Client: The target is adenosylmethionine decarboxylase from Actinomycetes: MIHAVYDMTGCDLATLSGEQLMAAMRDTALLLGCTIRTQLIEPFQPHGATCVLVLAESHILVSTWPESGLAHLDVFTCRADVDPDEAIGPLLAALGGQVRNAQRVPRLAPE

The starting antibody Fv, numbered sequentially along each chain, is: VH: QVQLVQSGAEVKKPGASVKVSCKAFGYTFTNHAIHWVRQAPGQGLEWVGWIYPDNGETNYAQKFQGRVTMTRDTSISTAYMELSRLRSDDTAVYYCARRSLDGGLRLIWGQGTMVTVSS VL: DIQMTQSPSSVSASVGDRVTIACRASESINILLNWYQQRPGKAPQLLIYAATYLASGVPSRFSGSGSGTDFTLTINSLQPEDFATYYCQQSRSYPYTFGGGTKLEIK

Backbone model:
Amino acid sequence: MIHAVYDMTGCDLATLSGEQLMAAMRDTALLLGCTIRTQLIEPFQPHGATCVLVLAESHILVSTWPESGLAHLDVFTCRADVDPDEAIGPLLAALGGQVRNAQRVPRLAPE
Amino acid sequence: QVQLVQSGAEVKKPGASVKVSCKAFGYTFTNHAIHWVRQAPGQGLEWVGWIYPDNGETNYAQKFQGRVTMTRDTSISTAYMELSRLRSDDTAVYYCARRSLDGGLRLIWGQGTMVTVSS
Amino acid sequence: DIQMTQSPSSVSASVGDRVTIACRASESINILLNWYQQRPGKAPQLLIYAATYLASGVPSRFSGSGSGTDFTLTINSLQPEDFATYYCQQSRSYPYTFGGGTKLEIK
């Protein structure tokens, strides 16, 4: 299992819709080789959103703060053969900006 | 800066083995797969396989199964590709490569290692 | 194994021209197609991933399109530095496989 988290700064979020972001998240799921189960776009007030893509035994989450040009990415995959770094390109393209932090979170595997 | 530096050119006879090294700089070596790709002179690109340095997991193209071994030494951030029972059609430049996130998504290649198999 | 067929094998064009290169997969690879540029004597460089996404630092005159089995690389307003060989590559399943290449010659 791989659980990767990313902070992005300098993002161009003023004209990015939740559906455009979700489309990039779905492309990332394809690159991970994961089956899409459901999706949710939850807007913040006054701006920004949390977008959730639920995958078979996996997930992708993105939260945006347009006022700060900030995005938080969370990618959890049960696939060991595809590195999340190799799959998040569509998210980077949609968000713009730069990755400032990247971390791997250790997770116990199901028995 | 992220960089991959490969070992020097090799000349081998048919039936011998070659081991090419790929030393990584500027990133956490265990976090990223290393792919190996070869190119015969004047020909196209051919994927050989990958290694994931964290656990040593590998995947090889069927064509190379049984002749290729990919390993790593995490203490010196180095990946290796060994090809045995060499034939003249194994003459190629061998590249190691990985993806990079710094400054956006791009591919980082080693400089290539020429392996010449001649009788 | 998934076979990748690339056409044409070579093309000659002038600076400023629009060039189109085709790639066909033997079975559906969805959007999981990459394009590489290789200049003489250099390692290949990623141009496009997932059929349409430009790699970092790639000029906007490059674009990719397609899904399923049929894909196209387009170079608008060809520049002298675009003289190279271009390869498509599928990443749907192992082994990853490349097209045969298209050599682009600038007149």
């Amino acid at each position: 299992m791989i659980h990767a988290v990313y902070d992005m700064t300098g993002c161009d979020l003023a004209t990015l819709s939740g559906e455009q972001l979700m489309a990039a998240m779905r492309d990332t799921a394809l690159l991970l080789g994961c089956t899409i189960r459901t999706q949710l776009i939850e807007p913040f007030q006054p701006h920004g959103a949390t977008c959730v893509l639920v995958l078979a035994e996996s997930h992708i989450l993105v939260s945006t703060w347009p006022e700060s040009g900030l995005a938080h990415l969370d990618v959890f995959t049960c696939r060991a053969d595809v590195d999340p770094d190799e799959a998040i390109g569509p998210l980077l393209a949609a968000l713009g900006g730069q990755v400032r932090n990247a971390q791997r979170v250790p997770r116990l595997a199901p028995e | 800066q992220v960089q991959l530096v490969q070992s020097g050119a090799e000349v081998k006879k048919p039936g011998a083995s070659v081991k090419v090294s790929c030393k990584a700089f500027g990133y956490t070596f265990t976090n990223h797969a290393i792919h190996w790709v070869r190119q015969a002179p004047g020909q196209g690109l051919e994927w050989v396989g990958w290694i994931y340095p964290d656990n040593g997991e590998t995947n090889y193209a069927q064509k190379f199964q049984g002749r290729v071994t990919m390993t790593r030494d995490t203490s010196i951030s180095t990946a290796y590709m060994e090809l045995s029972r060499l034939r003249s059609d194994d003459t190629a430049v061998y590249y190691c490569a990985r993806r990079s996130l710094d400054g956006g998504l791009r591919l980082i290649w080693g400089q290539g290692t020429m392996v010449t198999v001649s009788s | 194994d998934i076979q990748m067929t690339q056409s044409p094998s070579s093309v000659s064009a002038s600076v400023g021209d629009r060039v189109t290169i085709a790639c066909r997969a033997s079975e559906s690879i969805n959007i999981l197609l990459n394009w590489y540029q290789q200049r003489p004597g250099k390692a290949p460089q990623l141009l496009i991933y997932a059929a349409t996404y430009l790699a970092s630092g790639v000029p906007s005159r490059f674009s990719g399109s397609g899904s399923g089995t049929d894909f196209t690389l387009t170079i608008n307003s060809l520049q002298p530095e675009d003289f190279a060989t271009y390869y498509c590559q599928q990443s749907r399943s192992y082994p990853y496989t490349f097209g045969g290449g298209t050599k682009l010659e600038i007149k």

Consultant: All structures and effects here are computed predictions, not measurements, and real binding may differ.

Client: What happens in the first candidate, light Tyr49 to Phe?

Consultant: Binding is predicted to stay about the same, so the starting design remains the template that mutations build on. This framework tyrosine rests against target Gly89 and Pro90 and hydrogen-bonds to the Gly89 backbone. Phenylalanine loses the bond but keeps the packing, which suggests that the hydroxyl contributes little.

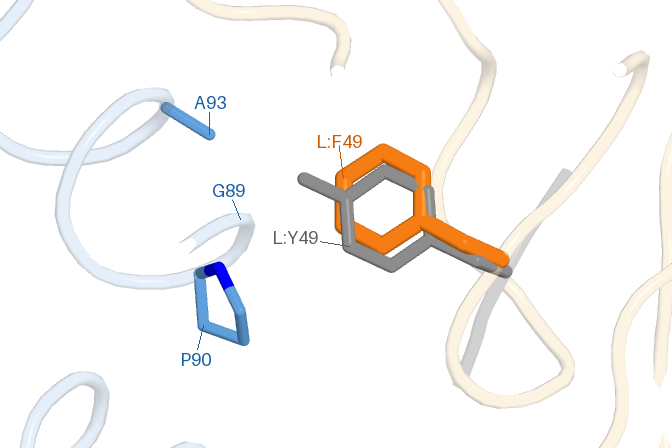
Light Tyr49 to Phe, with the old side chain gray, the new one orange, and target Gly89, Pro90 and Ala93 blue. The close-ups each come from a single predicted structure, whose polar contacts are dashed; the description keeps to bonds found in a majority of the models.

Client: And light Leu32 to Asn?

Consultant: That is predicted to improve binding, and the candidate becomes the template. In CDR-L1, leucine simply lies against target Leu31. Asparagine keeps that contact and adds a hydrogen bond to the Leu31 backbone, a plausible source of the gain. Even a hydrophobic target residue offers polar partners in its main chain.

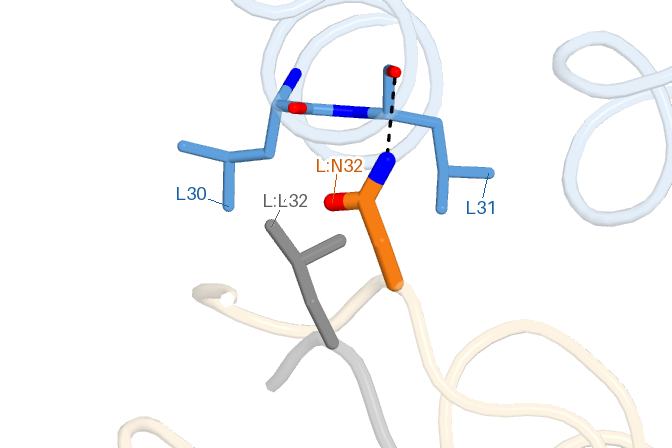
Light Leu32 to Asn, beside target Leu30 and Leu31.

Client: How about heavy Gly104 to Trp?

Consultant: It is predicted to impair binding, so glycine stays. This CDR-H3 residue only grazes target Leu92 and Gly97. Tryptophan finds no lasting contact despite its size, and heavy Arg99 loses touch with target Asp85. The loop may need glycine's smallness or flexibility.

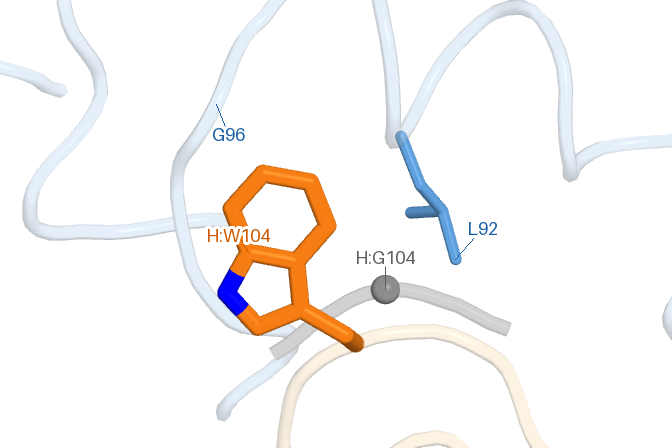
Heavy Gly104 to Trp, with target Leu92 and Gly96.

Client: What does heavy Leu105 to Ile do?

Consultant: Predicted binding is essentially unchanged, and the template keeps leucine. From CDR-H3, leucine meets target Gly89, while isoleucine also reaches target Leu92. Either hydrophobic shape seems to suit this stretch of helix.

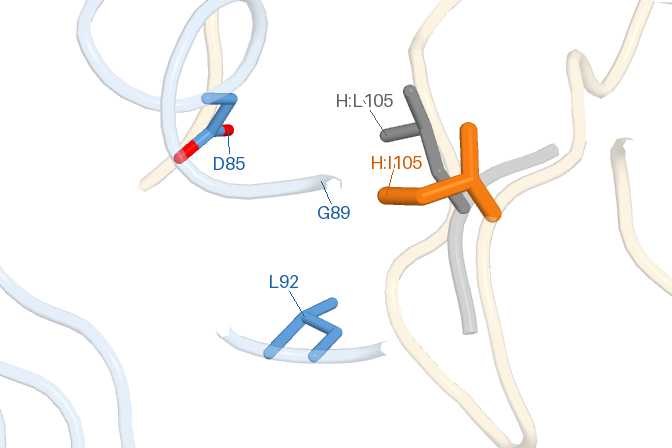
Heavy Leu105 to Ile, near target Asp85, Gly89 and Leu92.

Client: And light Ala50 to Arg?

Consultant: This mutation is predicted to impair binding severely and is dropped. The CDR-L2 alanine sets its methyl group against target Leu31. With arginine, the antibody cannot be placed reliably on the target, so there are no new contacts to interpret. A long, charged side chain probably does not fit this hydrophobic spot.

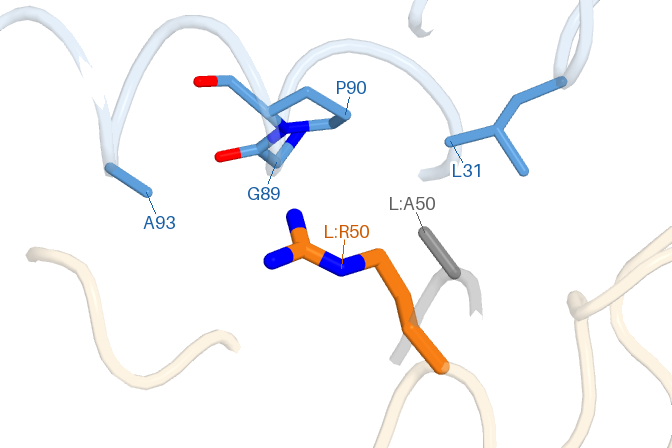
Light Ala50 to Arg, with target Leu31, Gly89, Pro90 and Ala93.

Client: How does heavy Asp102 to Leu fare?

Consultant: It is predicted to leave binding much as it is, so aspartate remains. The CDR-H3 aspartate only brushes target Val99, and leucine makes similarly faint contact with target Gln98 and Val99. With so little engagement, trading charge for hydrophobicity appears to matter little.

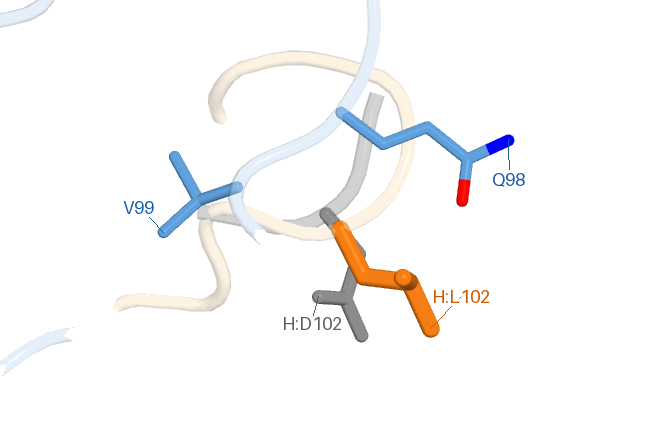
Heavy Asp102 to Leu, near target Gln98 and Val99.

Client: What about light Asn32 to Phe?

Consultant: Phenylalanine is predicted to impair binding sharply, and the template keeps asparagine. The amide touches target Leu31 and bonds to its backbone, whereas this candidate has no dependable modelled complex. Losing the bond is probably only part of the reason, since leucine also lacks it yet still sits against the target. The rigid ring may be too bulky.

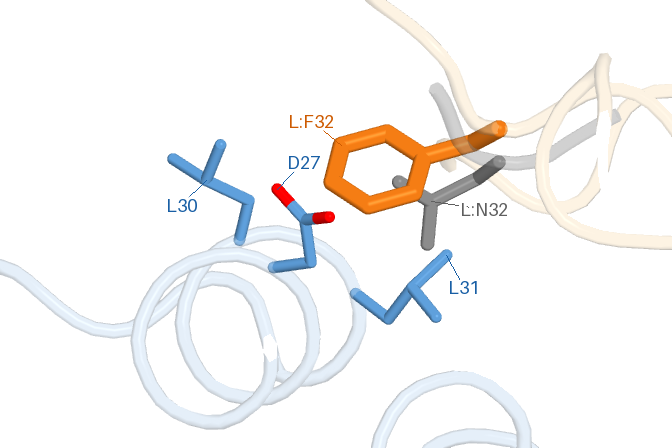
Light Asn32 to Phe, with target Asp27, Leu30 and Leu31.

Client: And heavy Tyr52 to Glu?

Consultant: The change is predicted to impair binding, so it is not kept. The CDR-H2 tyrosine lies against target Arg104. Glutamate retains contact and forms a salt bridge, and heavy Asn31 gains a bond to the same arginine's backbone. These contacts alone do not explain the loss. Perhaps the ion pair fails to repay the cost of stripping water from the charges and removing the ring.

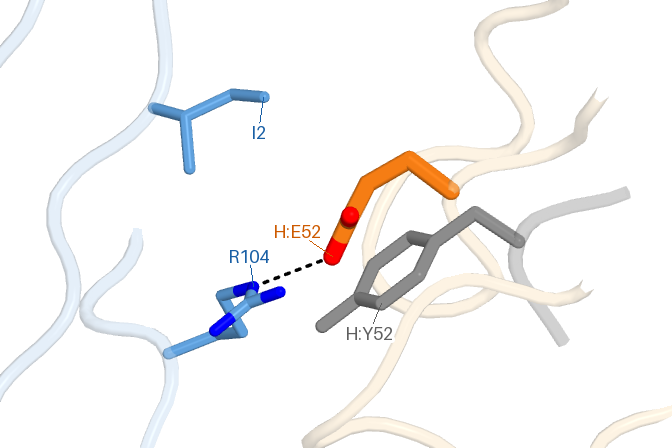
Heavy Tyr52 to Glu, with target Ile2 and Arg104.

Client: What comes of heavy Arg99 to Tyr?

Consultant: Tyrosine is predicted to improve binding and joins the template. The CDR-H3 arginine contacts target Asp85 and Glu86, forming a salt bridge with the latter. Tyrosine touches both and hydrogen-bonds to Glu86 instead. New hydrogen bonds also link heavy His35 to target Asp83 and light Ser91 to target Glu86. This acidic patch may favor a well-fitted polar network over a simple opposite charge.

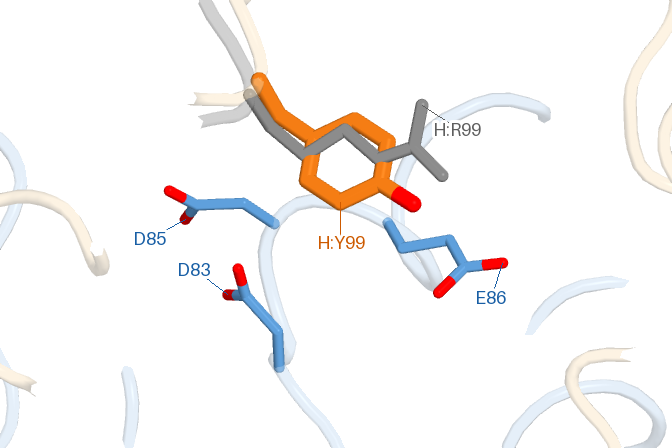
Heavy Arg99 to Tyr, beside target Asp83, Asp85 and Glu86.

Client: How about light Tyr49 to Val?

Consultant: That candidate is set aside, because valine is predicted to impair binding. It loses both the packing against target Gly89 and Pro90 and the backbone bond. Elsewhere, heavy Asn31 lets go of target Ala102, and heavy Tyr99 of target Asp85. Since phenylalanine is tolerated, the ring's reach is probably what counts.

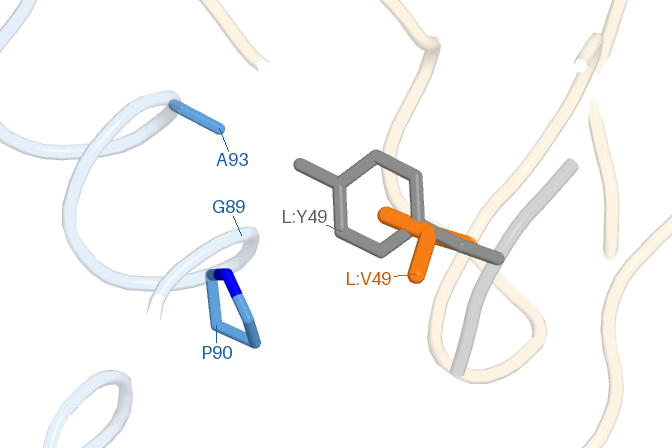
Light Tyr49 to Val, with target Gly89, Pro90 and Ala93.

Client: And light Tyr94 to Asn?

Consultant: This one is predicted to improve binding and is carried forward. The CDR-L3 tyrosine leans on target Asp81 and bonds to its backbone, while asparagine hardly reaches it. Light Tyr96 takes up a bond to that backbone, giving up one to target Glu86. The smaller residue may let the loop settle better, though the contacts do not clearly account for the gain.

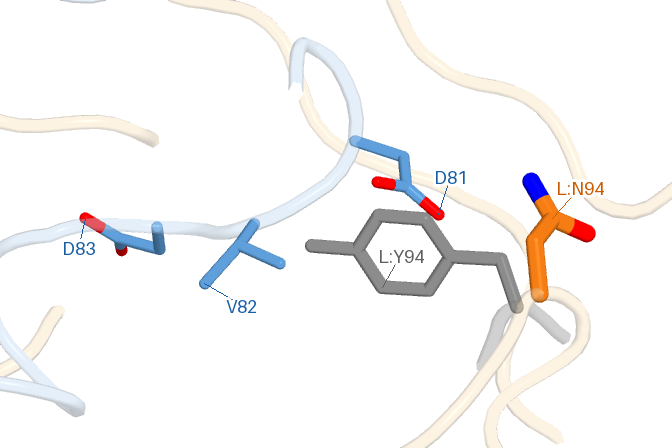
Light Tyr94 to Asn, near target Asp81, Val82 and Asp83.

Client: What does heavy Tyr52 to Asp do?

Consultant: Like glutamate, aspartate is predicted to impair binding, so tyrosine stays. In the current template, tyrosine rests against target Arg104 and bonds to its backbone. Aspartate replaces both interactions with a salt bridge, and new contacts from heavy Asn31 and Trp50 do not compensate. Both acids point to the ring being worth more here than a negative charge.

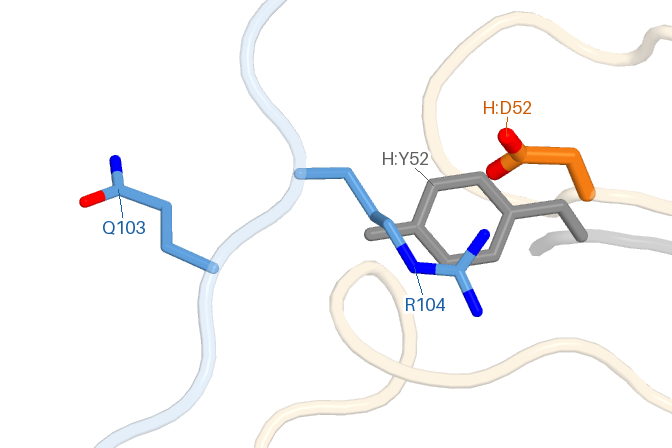
Heavy Tyr52 to Asp, beside target Gln103 and Arg104.

Client: How does light Tyr53 to Trp compare?

Consultant: The larger ring is predicted to impair binding and is not adopted. The CDR-L2 tyrosine hydrogen-bonds to target Asp27 and fits against Asp27, Pro90 and Ala93. Tryptophan keeps the bond and the latter two contacts but loses the packing with Asp27, which suggests a poorer match in shape.

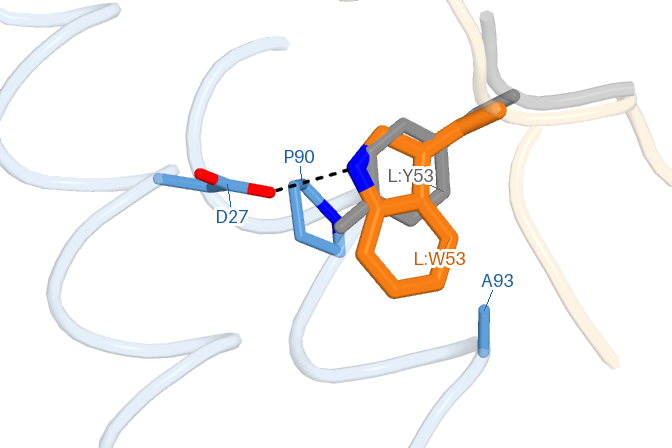
Light Tyr53 to Trp, with target Asp27, Pro90 and Ala93.

Client: And heavy Glu57 to Asp?

Consultant: No appreciable change in binding is predicted, and the template stands. The CDR-H2 glutamate only skims target Ala80 and Arg104, and the shorter aspartate makes no persistent contact. There seems to be little to lose here.

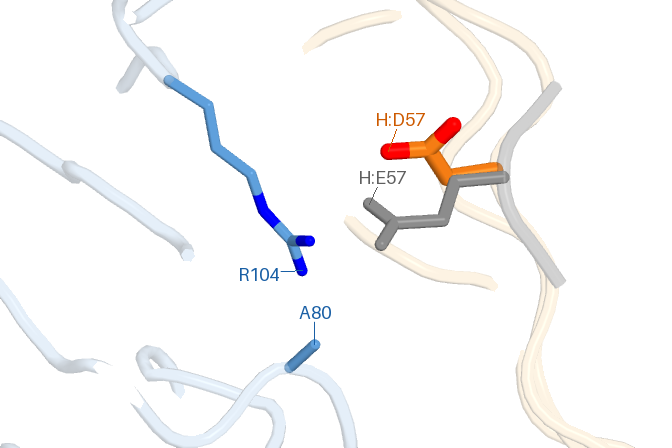
Heavy Glu57 to Asp, with target Ala80 and Arg104.

Client: What about heavy Tyr99 to Phe?

Consultant: Binding is predicted to hold about level, so tyrosine is retained. Tyrosine contacts target Asp83, Asp85 and Glu86 and bonds to Glu86. Phenylalanine keeps only the Glu86 packing, while heavy Asn59 gains a bond to the backbone of target Ala80. Tyrosine's advantage over arginine may therefore owe more to its ring than to its hydroxyl.

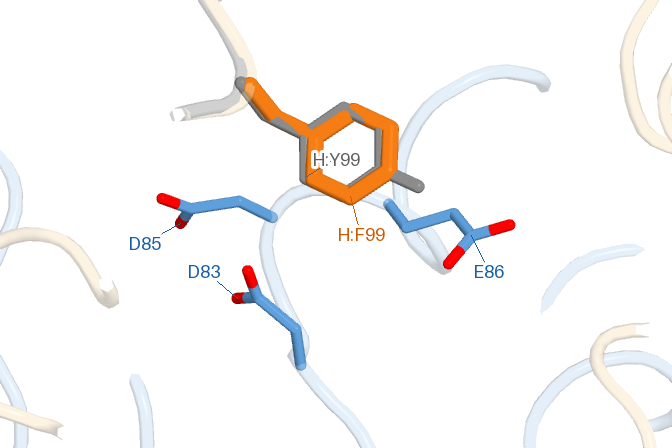
Heavy Tyr99 to Phe, beside target Asp83, Asp85 and Glu86.

Client: And light Tyr49 to Phe on the current template?

Consultant: Again it is predicted to make little difference to binding, and tyrosine stays. The bond to the backbone of target Gly89 disappears, while the ring still covers Gly89 and Pro90. The hydroxyl looks dispensable in both backgrounds.

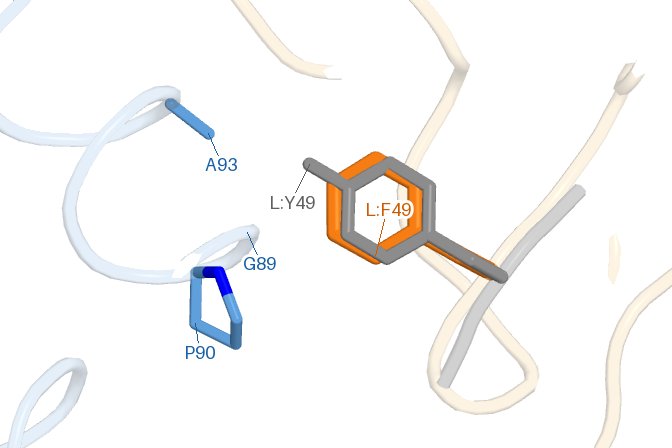
Light Tyr49 to Phe, near target Gly89, Pro90 and Ala93.

Client: Which candidate ranks best overall?

Consultant: The one combining light Leu32 to Asn, heavy Arg99 to Tyr and light Tyr94 to Asn. Together, these mutations are predicted to improve binding greatly over the start. Its sequence is: VH: QVQLVQSGAEVKKPGASVKVSCKAFGYTFTNHAIHWVRQAPGQGLEWVGWIYPDNGETNYAQKFQGRVTMTRDTSISTAYMELSRLRSDDTAVYYCARYSLDGGLRLIWGQGTMVTVSS VL: DIQMTQSPSSVSASVGDRVTIACRASESININLNWYQQRPGKAPQLLIYAATYLASGVPSRFSGSGSGTDFTLTINSLQPEDFATYYCQQSRSNPYTFGGGTKLEIK

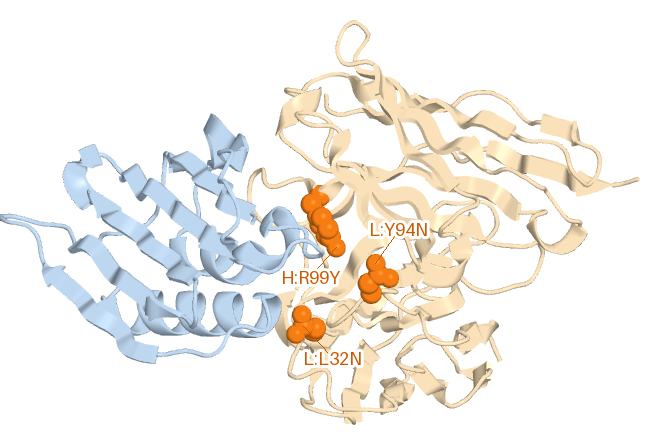
The whole final complex, with the target pale blue, the binder pale orange and the side chains that differ from the start as orange spheres.

Client: So what does this target want from a binder?

Consultant: Around target Leu31, the predictions favor compact side chains: alanine at light 50 and a backbone-bonding asparagine at light 32. Elsewhere they favor aromatic rings. Tyrosine or phenylalanine serves at light 49, over target Gly89 and Pro90, and at heavy 99, against target Glu86. Tyrosine is preferred at heavy 52, beside target Arg104, and at light 53, spanning target Asp27, Pro90 and Ala93.

Light 94 does better with asparagine than with tyrosine, leaving light Tyr96 and heavy Trp50 to bond to the backbone of target Asp81. In the modelled complex, heavy His32 and His35 and light Asn34 and Ser91 hydrogen-bond to the neighboring target acids, while heavy Leu101 and Leu105 supply hydrophobic contact with target Leu92.

The predictions argue most strongly against arginine at light 50 and phenylalanine at light 32. They also disfavor tryptophan at heavy 104 or light 53, valine at light 49, and giving up the ring at heavy 52 or 99 for a salt bridge.